# Fitting a nanobody to a bacterial Pleckstrin homology domain

The surface this nanobody covers is largely hydrophobic: tryptophans and valines on a helix lie beside strands bearing valine, leucine and threonine, with acidic residues and the start of the chain nearby. It belongs to a Bacterial Pleckstrin homology domain-containing protein from Corynebacterium. All structures and binding outcomes here are computed, with none measured in the lab.

Target sequence: MAELKITEQRVTVELDWWEKVVARRSHLTVPRRAIQAVTLVDDACTAVGEGRRVSATRVRGLTYTGTITTEDGSRSSSFVACHGRGPGIVLELKDVTLDRIVISTAAAHRYAALLNPA

Starting nanobody: QVQLQESGGGLVQPGGSLRLSCAASGFTIRTYIMGWFRQAPGKEREFVAASLSAFGATNYADSVKGRFTISTDNAKNTVYLQMNSLNSGDTAVYYCAAKSFGYGSADVPKYYDYWGQGTQVTVSS

Residues are numbered sequentially along each chain, without an antibody numbering scheme. In the starting model, the binder's Ile33, Ala50, Leu52, Ala57, Asn59 and Ala106 gather around target Trp17. Binder Phe55 reaches from the helix to the strands, and binder Phe101 lies against target Trp18 and Leu62. Each trial makes one or more replacements in the running best, which is initially this starting nanobody.

## Trial 1: Ala54Leu

Up, down or flat: how does Ala54Leu affect binding?

Prediction: Up.

In the binder's CDR2 loop, Ala54 has no lasting contact with the target, whereas leucine reaches target Val59 on a strand. The longer hydrophobic side chain probably helps by covering nonpolar surface that alanine leaves open. This variant becomes the running best.

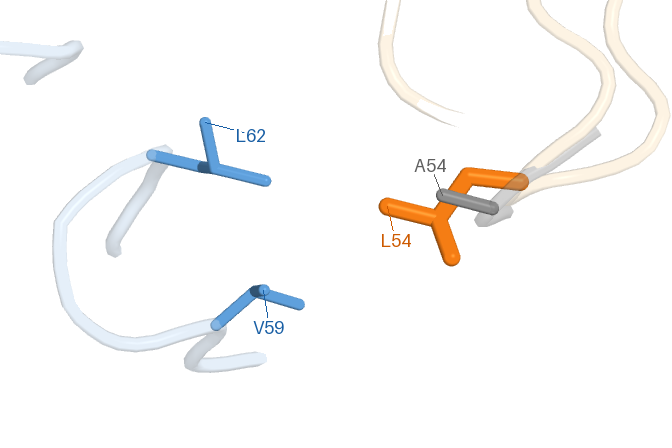
Ala54Leu beside target Val59 and Leu62, with the old side chain in gray, the new one in orange and target residues in blue. Throughout, dashed lines are the polar contacts of just the one model drawn; the discussion ignores those that don't recur across predictions.

## Trial 2: Ala57Phe + Gly102Val + Gly104Leu

Does this variant outperform the running best at binding?

Prediction: No, it underperforms by a wide margin.

Binder Ala57 nestles against target Trp17, Trp18 and Val21. In CDR3, Gly102 grazes target Met1 and Gly104 has no stable partner. With all three enlarged, the nanobody cannot be placed reliably. Phenylalanine may crowd the helix, or losing the glycines may strain the loop, but the effects cannot be separated. None is kept.

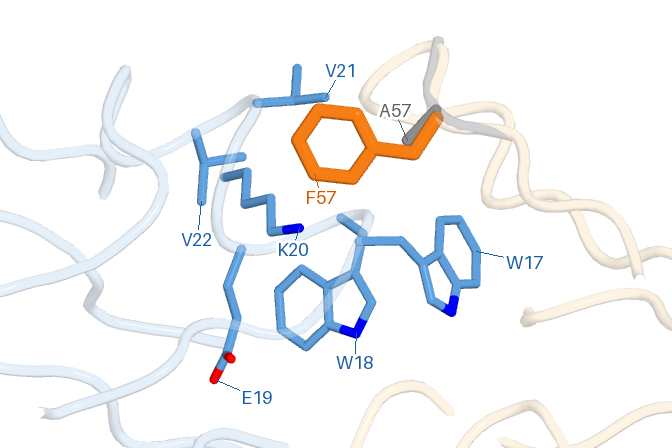
Ala57Phe laid onto the earlier design's pose, with target residues including Trp17, Trp18 and Val21.

## Trial 3: Ala106Gly

Is Ala106Gly a gain, a loss or neutral for binding?

Prediction: Neutral.

Binder Ala106 rests against target Trp17, and glycine gives up that contact. The methyl group seems dispensable, perhaps because other binder residues already surround the tryptophan. The running best retains alanine.

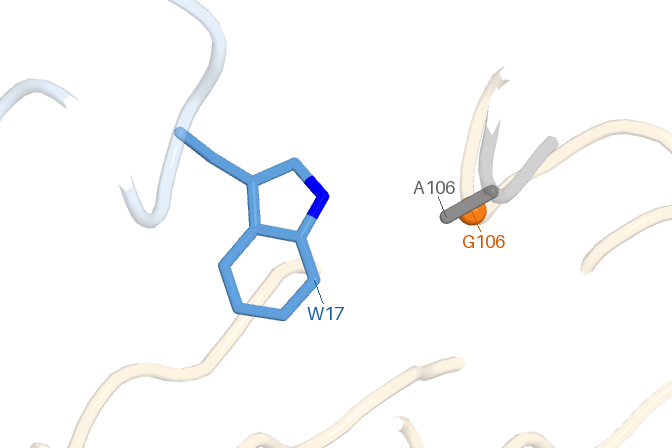
Ala106Gly beside target Trp17.

## Trial 4: Phe101Pro + Gly102Ala + Ser105Lys

Should we expect this variant to bind worse than the running best?

Prediction: No, it should bind better.

Proline at binder position 101 preserves phenylalanine's contacts with target Trp18 and Leu62 but lets go of Thr63. Binder Ala102 still brushes target Met1 and now also skims His83 and Gly84. Where binder Ser105 has no steady partner, lysine forms a salt bridge with target Glu3.

The charge pairing could explain the gain, as could a stiffer CDR3, since proline and alanine both narrow the backbone's options. No replacement is tested alone, and all three pass into the new running best.

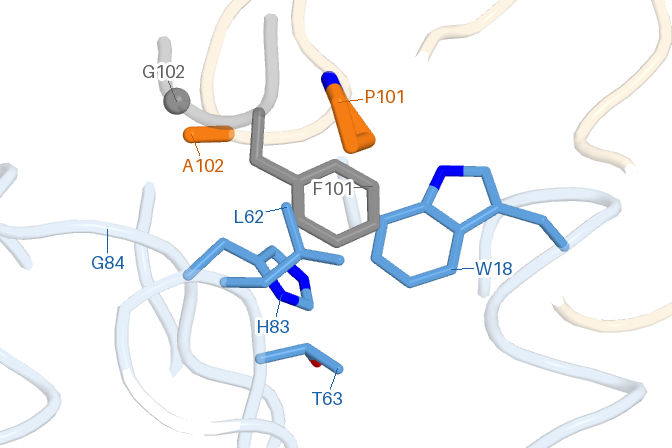
Phe101Pro + Gly102Ala with target Trp18, Leu62, Thr63, His83 and Gly84.

## Trial 5: Leu54Ser + Ala102Tyr + Lys105Ser

Does this combination hurt or help binding?

Prediction: It hurts, severely.

The serines remove the binder side chains that meet target Val59 and pair with target Glu3. Tyrosine adds a large ring where alanine lightly meets target Met1, His83 and Gly84. The modelled placement is too uncertain to show new contacts, so lost interactions and crowding both remain possible causes. The running best stands.

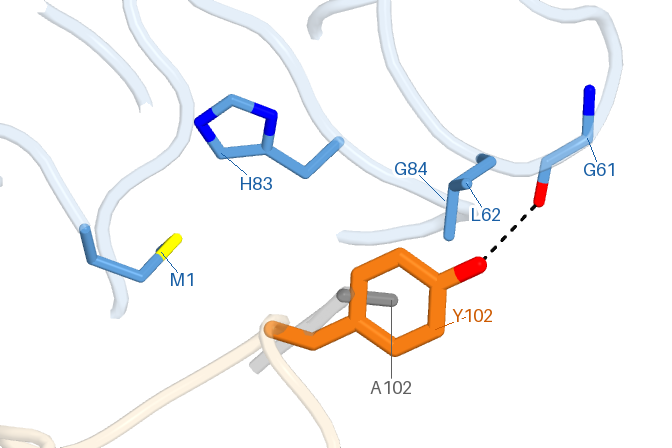
Ala102Tyr with target Met1, Gly61, Leu62, His83 and Gly84.

## Trial 6: Phe55Leu

True or false: the Phe55Leu variant binds less tightly than the running best?

Prediction: True, and far less tightly.

Binder Phe55 spans target Trp18 and Val22 on the helix and Thr57, Val59 and Thr63 on the strands. With leucine, no dependable arrangement of the complex emerges. Because this replacement stands alone, it suggests that being hydrophobic is not enough here: the site appears to need the reach and flat face of the ring. Phe55 stays.

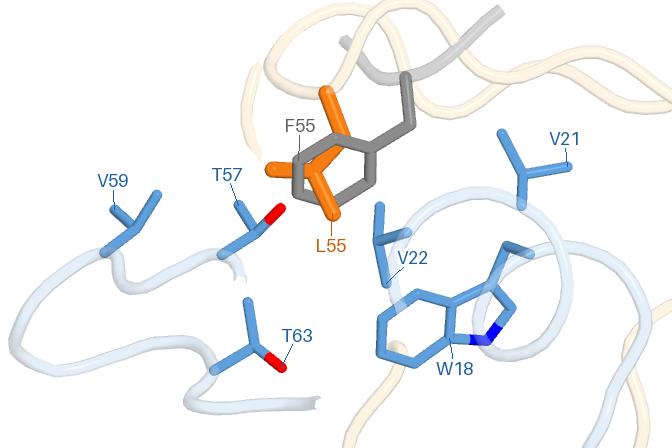
Phe55Leu among target Trp18, Val21, Val22, Thr57, Val59 and Thr63.

## Trial 7: Ala57Tyr + Ala102Gly + Tyr103Arg

Does binding go up, go down or stay flat with these replacements?

Prediction: Down, steeply.

A bulky ring replaces the binder methyl group beside target Trp17, Trp18 and Val21, while the CDR3 replacements alter residues that only graze the target around Met1. The variant's contacts cannot be read with confidence. As in trial 2, crowding at binder position 57 is plausible, though the accompanying changes could also be responsible. The variant is dropped.

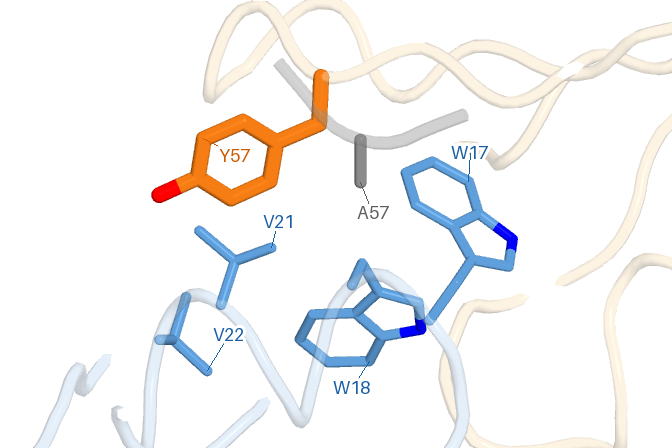
Ala57Tyr with target Trp17, Trp18, Val21 and Val22.

## Trial 8: Phe55Ile + Ala102Tyr + Ala106Ser

Does this variant outperform the running best?

Prediction: No, it binds far worse.

Binder Ile55 holds on to target Trp18 and Val59 but loses Val22, Thr57 and Thr63. Binder Tyr102 goes beyond alanine's light touch, hydrogen bonding to the backbone of target Gly61 and leaning on Leu62 and His83. Binder Ser106 stays against target Trp17 and adds a hydrogen bond to it.

CDR2 contacts also shift: Leu52 and Leu54 pick up target Leu62, while Leu52 leaves target Trp17 and Ala57 leaves target Trp18. The new hydrogen bonds apparently cannot make up for poorer packing against the helix. Nothing is carried forward.

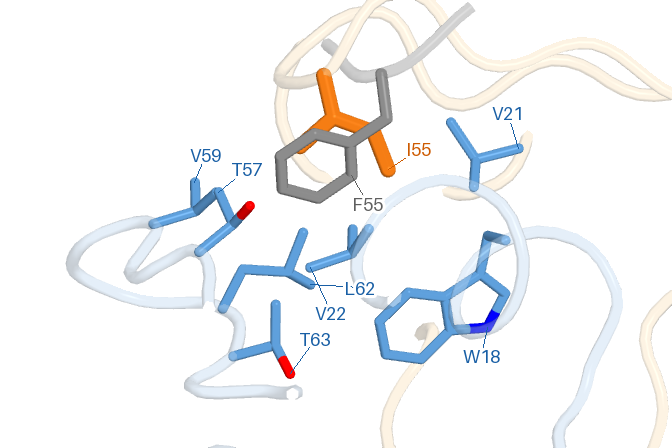
Phe55Ile with target residues including Trp18, Val22, Thr57, Val59 and Thr63.

## Trial 9: Leu52Met

Gain, loss or neutral: which label fits Leu52Met?

Prediction: Loss.

Both leucine and methionine lie against target Trp17 and Trp18, so the contacts do not explain the difference. Branched leucine may fit more snugly, or flexible methionine may cost more to hold still. The running best keeps Leu52.

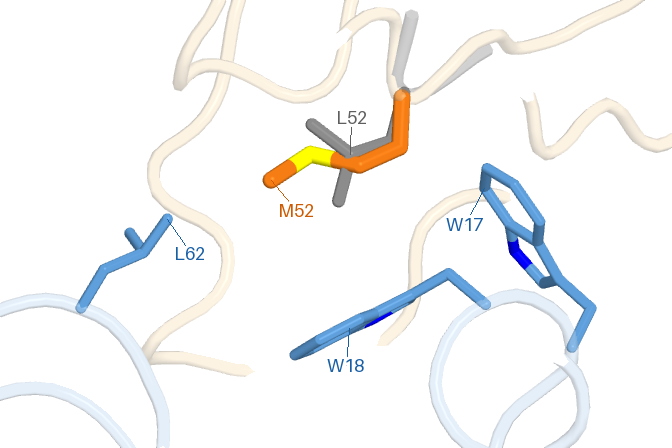
Leu52Met beside target Trp17, Trp18 and Leu62.

## Trial 10: Leu52Tyr + Phe55Met

Should this pair of replacements leave binding worse than in the running best?

Prediction: Yes, much worse.

Tyrosine brings bulk and a hydroxyl to leucine's place against target Trp17 and Trp18, while methionine removes the ring that bridges helix and strands. No trustworthy binding position is found. Both binder positions are sensitive to single replacements, so either change could contribute. Neither is kept.

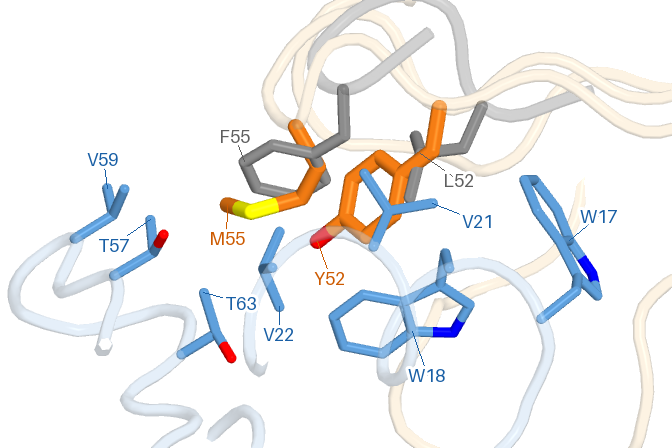
Leu52Tyr + Phe55Met with target residues including Trp17, Trp18, Val22 and Val59.

## Trial 11: Phe55Trp + Ala102Trp

Do these two tryptophans hurt or help binding?

Prediction: They hurt, greatly.

Binder position 55 stays aromatic but grows, in a site bounded by target residues such as Trp18, Val22 and Val59. Binder position 102 grows much more, near target Met1 and His83. Either indole may be too large, although the complex is too uncertain to locate a clash. The running best is unchanged.

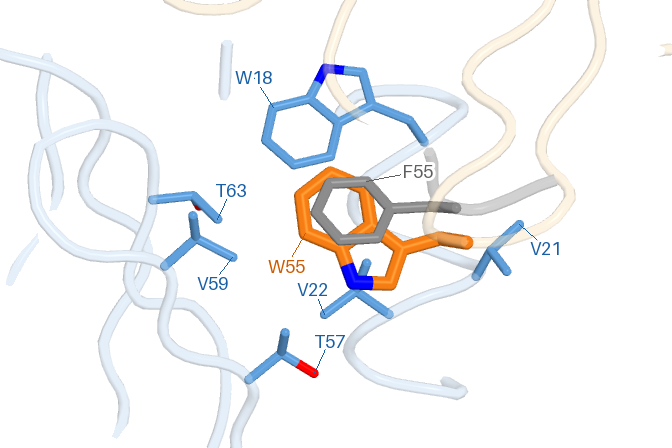
Phe55Trp among target Trp18, Val21, Val22, Thr57, Val59 and Thr63.

## Trial 12: Ile33Thr + Ala50Phe + Ala102His

True or false: this variant binds less tightly than the running best?

Prediction: True, by a large margin.

Binder Ile33, in CDR1, and Ala50, in CDR2, both sit against target Trp17. Making one smaller and more polar and the other much larger could spoil the space for that tryptophan. Histidine also adds bulk near target His83. Without a reliable model of the complex the cause stays open, and the variant is set aside.

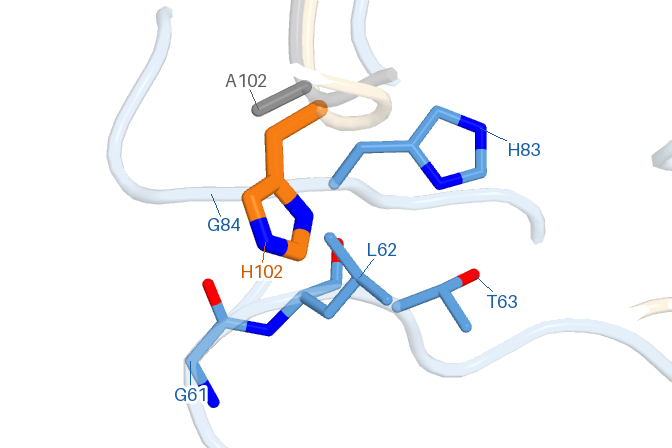
Ala102His laid onto the earlier design's pose, with target Gly61, Leu62, Thr63, His83 and Gly84.

## Trial 13: Leu54Val

Up, down or flat: what does Leu54Val do to binding?

Prediction: Flat.

The shorter valine loses leucine's contact with target Val59 and just brushes Leu62, while binder Phe55 gains contact with that same target leucine. This exchange may offset the loss, and it suggests that binder position 54 need not touch Val59 itself. Leu54 remains in the running best.

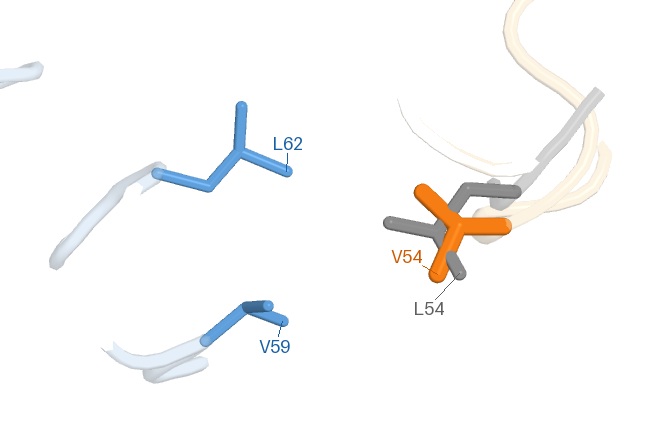
Leu54Val beside target Val59 and Leu62.

## Trial 14: Ile33Phe + Leu54Tyr + Phe55Tyr

Does this variant outperform the running best at binding?

Prediction: No, it falls far short.

These replacements enlarge binder side chains that meet target Trp17, Val59 and the site between helix and strands. The nanobody no longer settles into a credible position. Crowding is one possible reason, and burying the hydroxyl of binder Tyr55 without a partner is another. None of the three is retained.

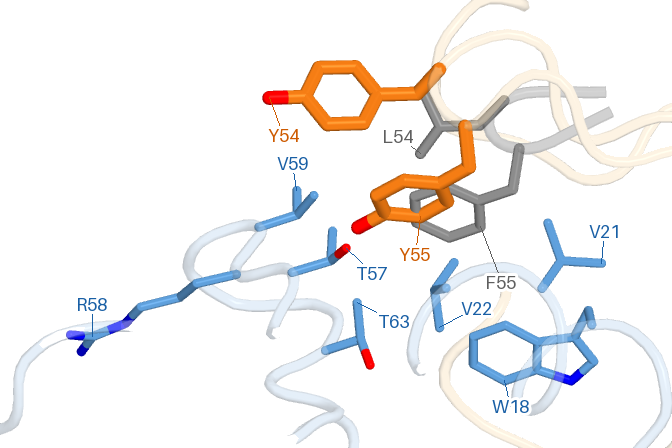
Leu54Tyr + Phe55Tyr with target residues including Trp18, Val22, Thr57, Arg58 and Val59.

## Trial 15: Tyr103Ser + Gly104Pro

Is this pair a gain, a loss or neutral for binding?

Prediction: Gain, and a large one.

Binder Tyr103 only grazes target Met1, but Ser103 forms a backbone-to-backbone hydrogen bond with it. Binder Pro104 touches Met1 as lightly as glycine does. Further along CDR3, Lys105 loses its salt bridge with target Glu3 and settles against target Asp16. Binder Ala106 leaves target Trp17, and binder Asp107 gains a hydrogen bond to that tryptophan.

Since the bond to Met1 uses main-chain atoms and unchanged neighbours switch partners, the benefit probably comes from a reshaped loop, which proline may help hold. Both replacements enter the running best.

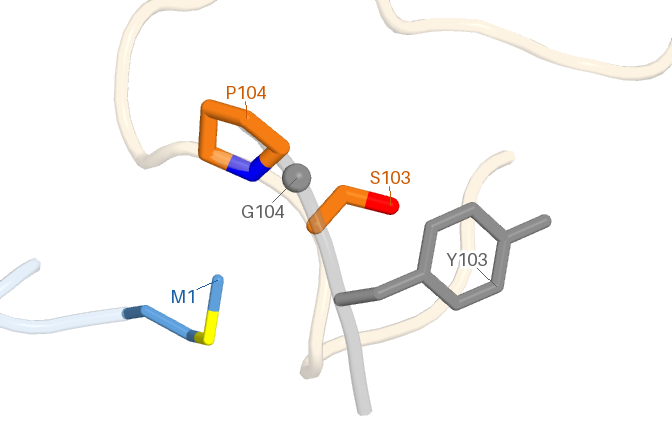
Tyr103Ser + Gly104Pro beside target Met1.

## Trial 16: Ser103Tyr

Should the Ser103Tyr variant bind worse than the running best?

Prediction: Yes, worse.

Restoring tyrosine trades the backbone hydrogen bond with target Met1 for a glancing contact. Binder Pro104 is still present, so this isolates a contribution from serine, whose small size may let the backbones approach. The drop is less marked than the preceding gain, leaving room for a contribution from proline too. Ser103 stays.

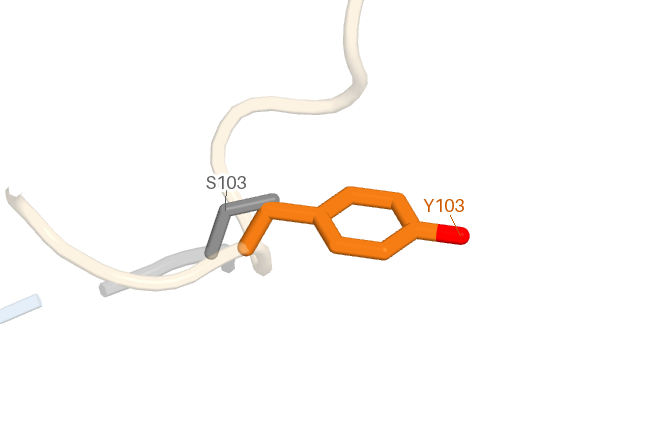
A close-up of Ser103Tyr in the binder, with no target residues drawn.

## The overall best design

The design from trial 15 is the overall best, carrying Ala54Leu + Phe101Pro + Gly102Ala + Tyr103Ser + Gly104Pro + Ser105Lys. It is predicted to bind far better than the starting nanobody, and its interface is modelled with confidence.

Final nanobody: QVQLQESGGGLVQPGGSLRLSCAASGFTIRTYIMGWFRQAPGKEREFVAASLSLFGATNYADSVKGRFTISTDNAKNTVYLQMNSLNSGDTAVYYCAAKSPASPKADVPKYYDYWGQGTQVTVSS

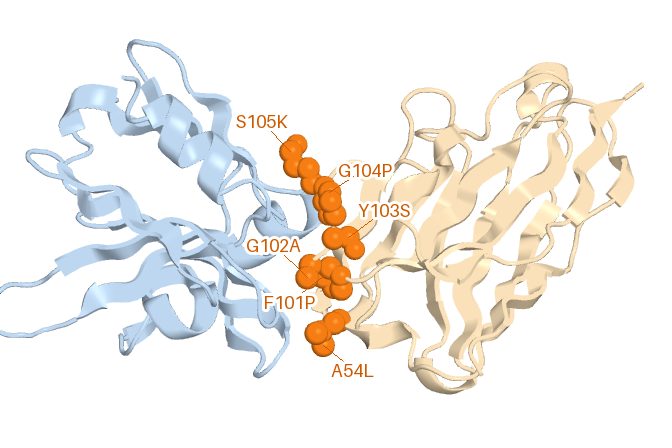
The whole final complex, with the target in pale blue, the binder in pale orange and side chains that differ from the start as orange spheres.

## What this target wants from a binder

The predictions favor a close, mostly hydrophobic fit around target Trp17 and Trp18, supplied by binder Ile33, Ala50, Leu52, Ala57 and Asn59. Leucine is preferred to methionine at binder position 52. The clearest preference is for phenylalanine at 55, bridging the target's helix and strands: every variant that replaces it fares far worse, though only leucine is tested alone. Beside it, position 54 accepts either leucine or valine.

In CDR3, the predictions favor compact or conformationally restricted residues: Pro101 against target Trp18, followed by Ala102, Ser103 and Pro104 near target Met1. Binder Lys105 lies against the target's acidic Glu3 and Asp16, and binder Asp107 hydrogen bonds to target Trp17. Of these CDR3 residues, only Ser103 has its contribution isolated.

The predictions disfavor variants with aromatic rings at binder positions 33, 50, 57 or 102, although each such ring comes with other replacements. They also argue against gaining hydrogen bonds at the expense of the close packing around the target's tryptophans.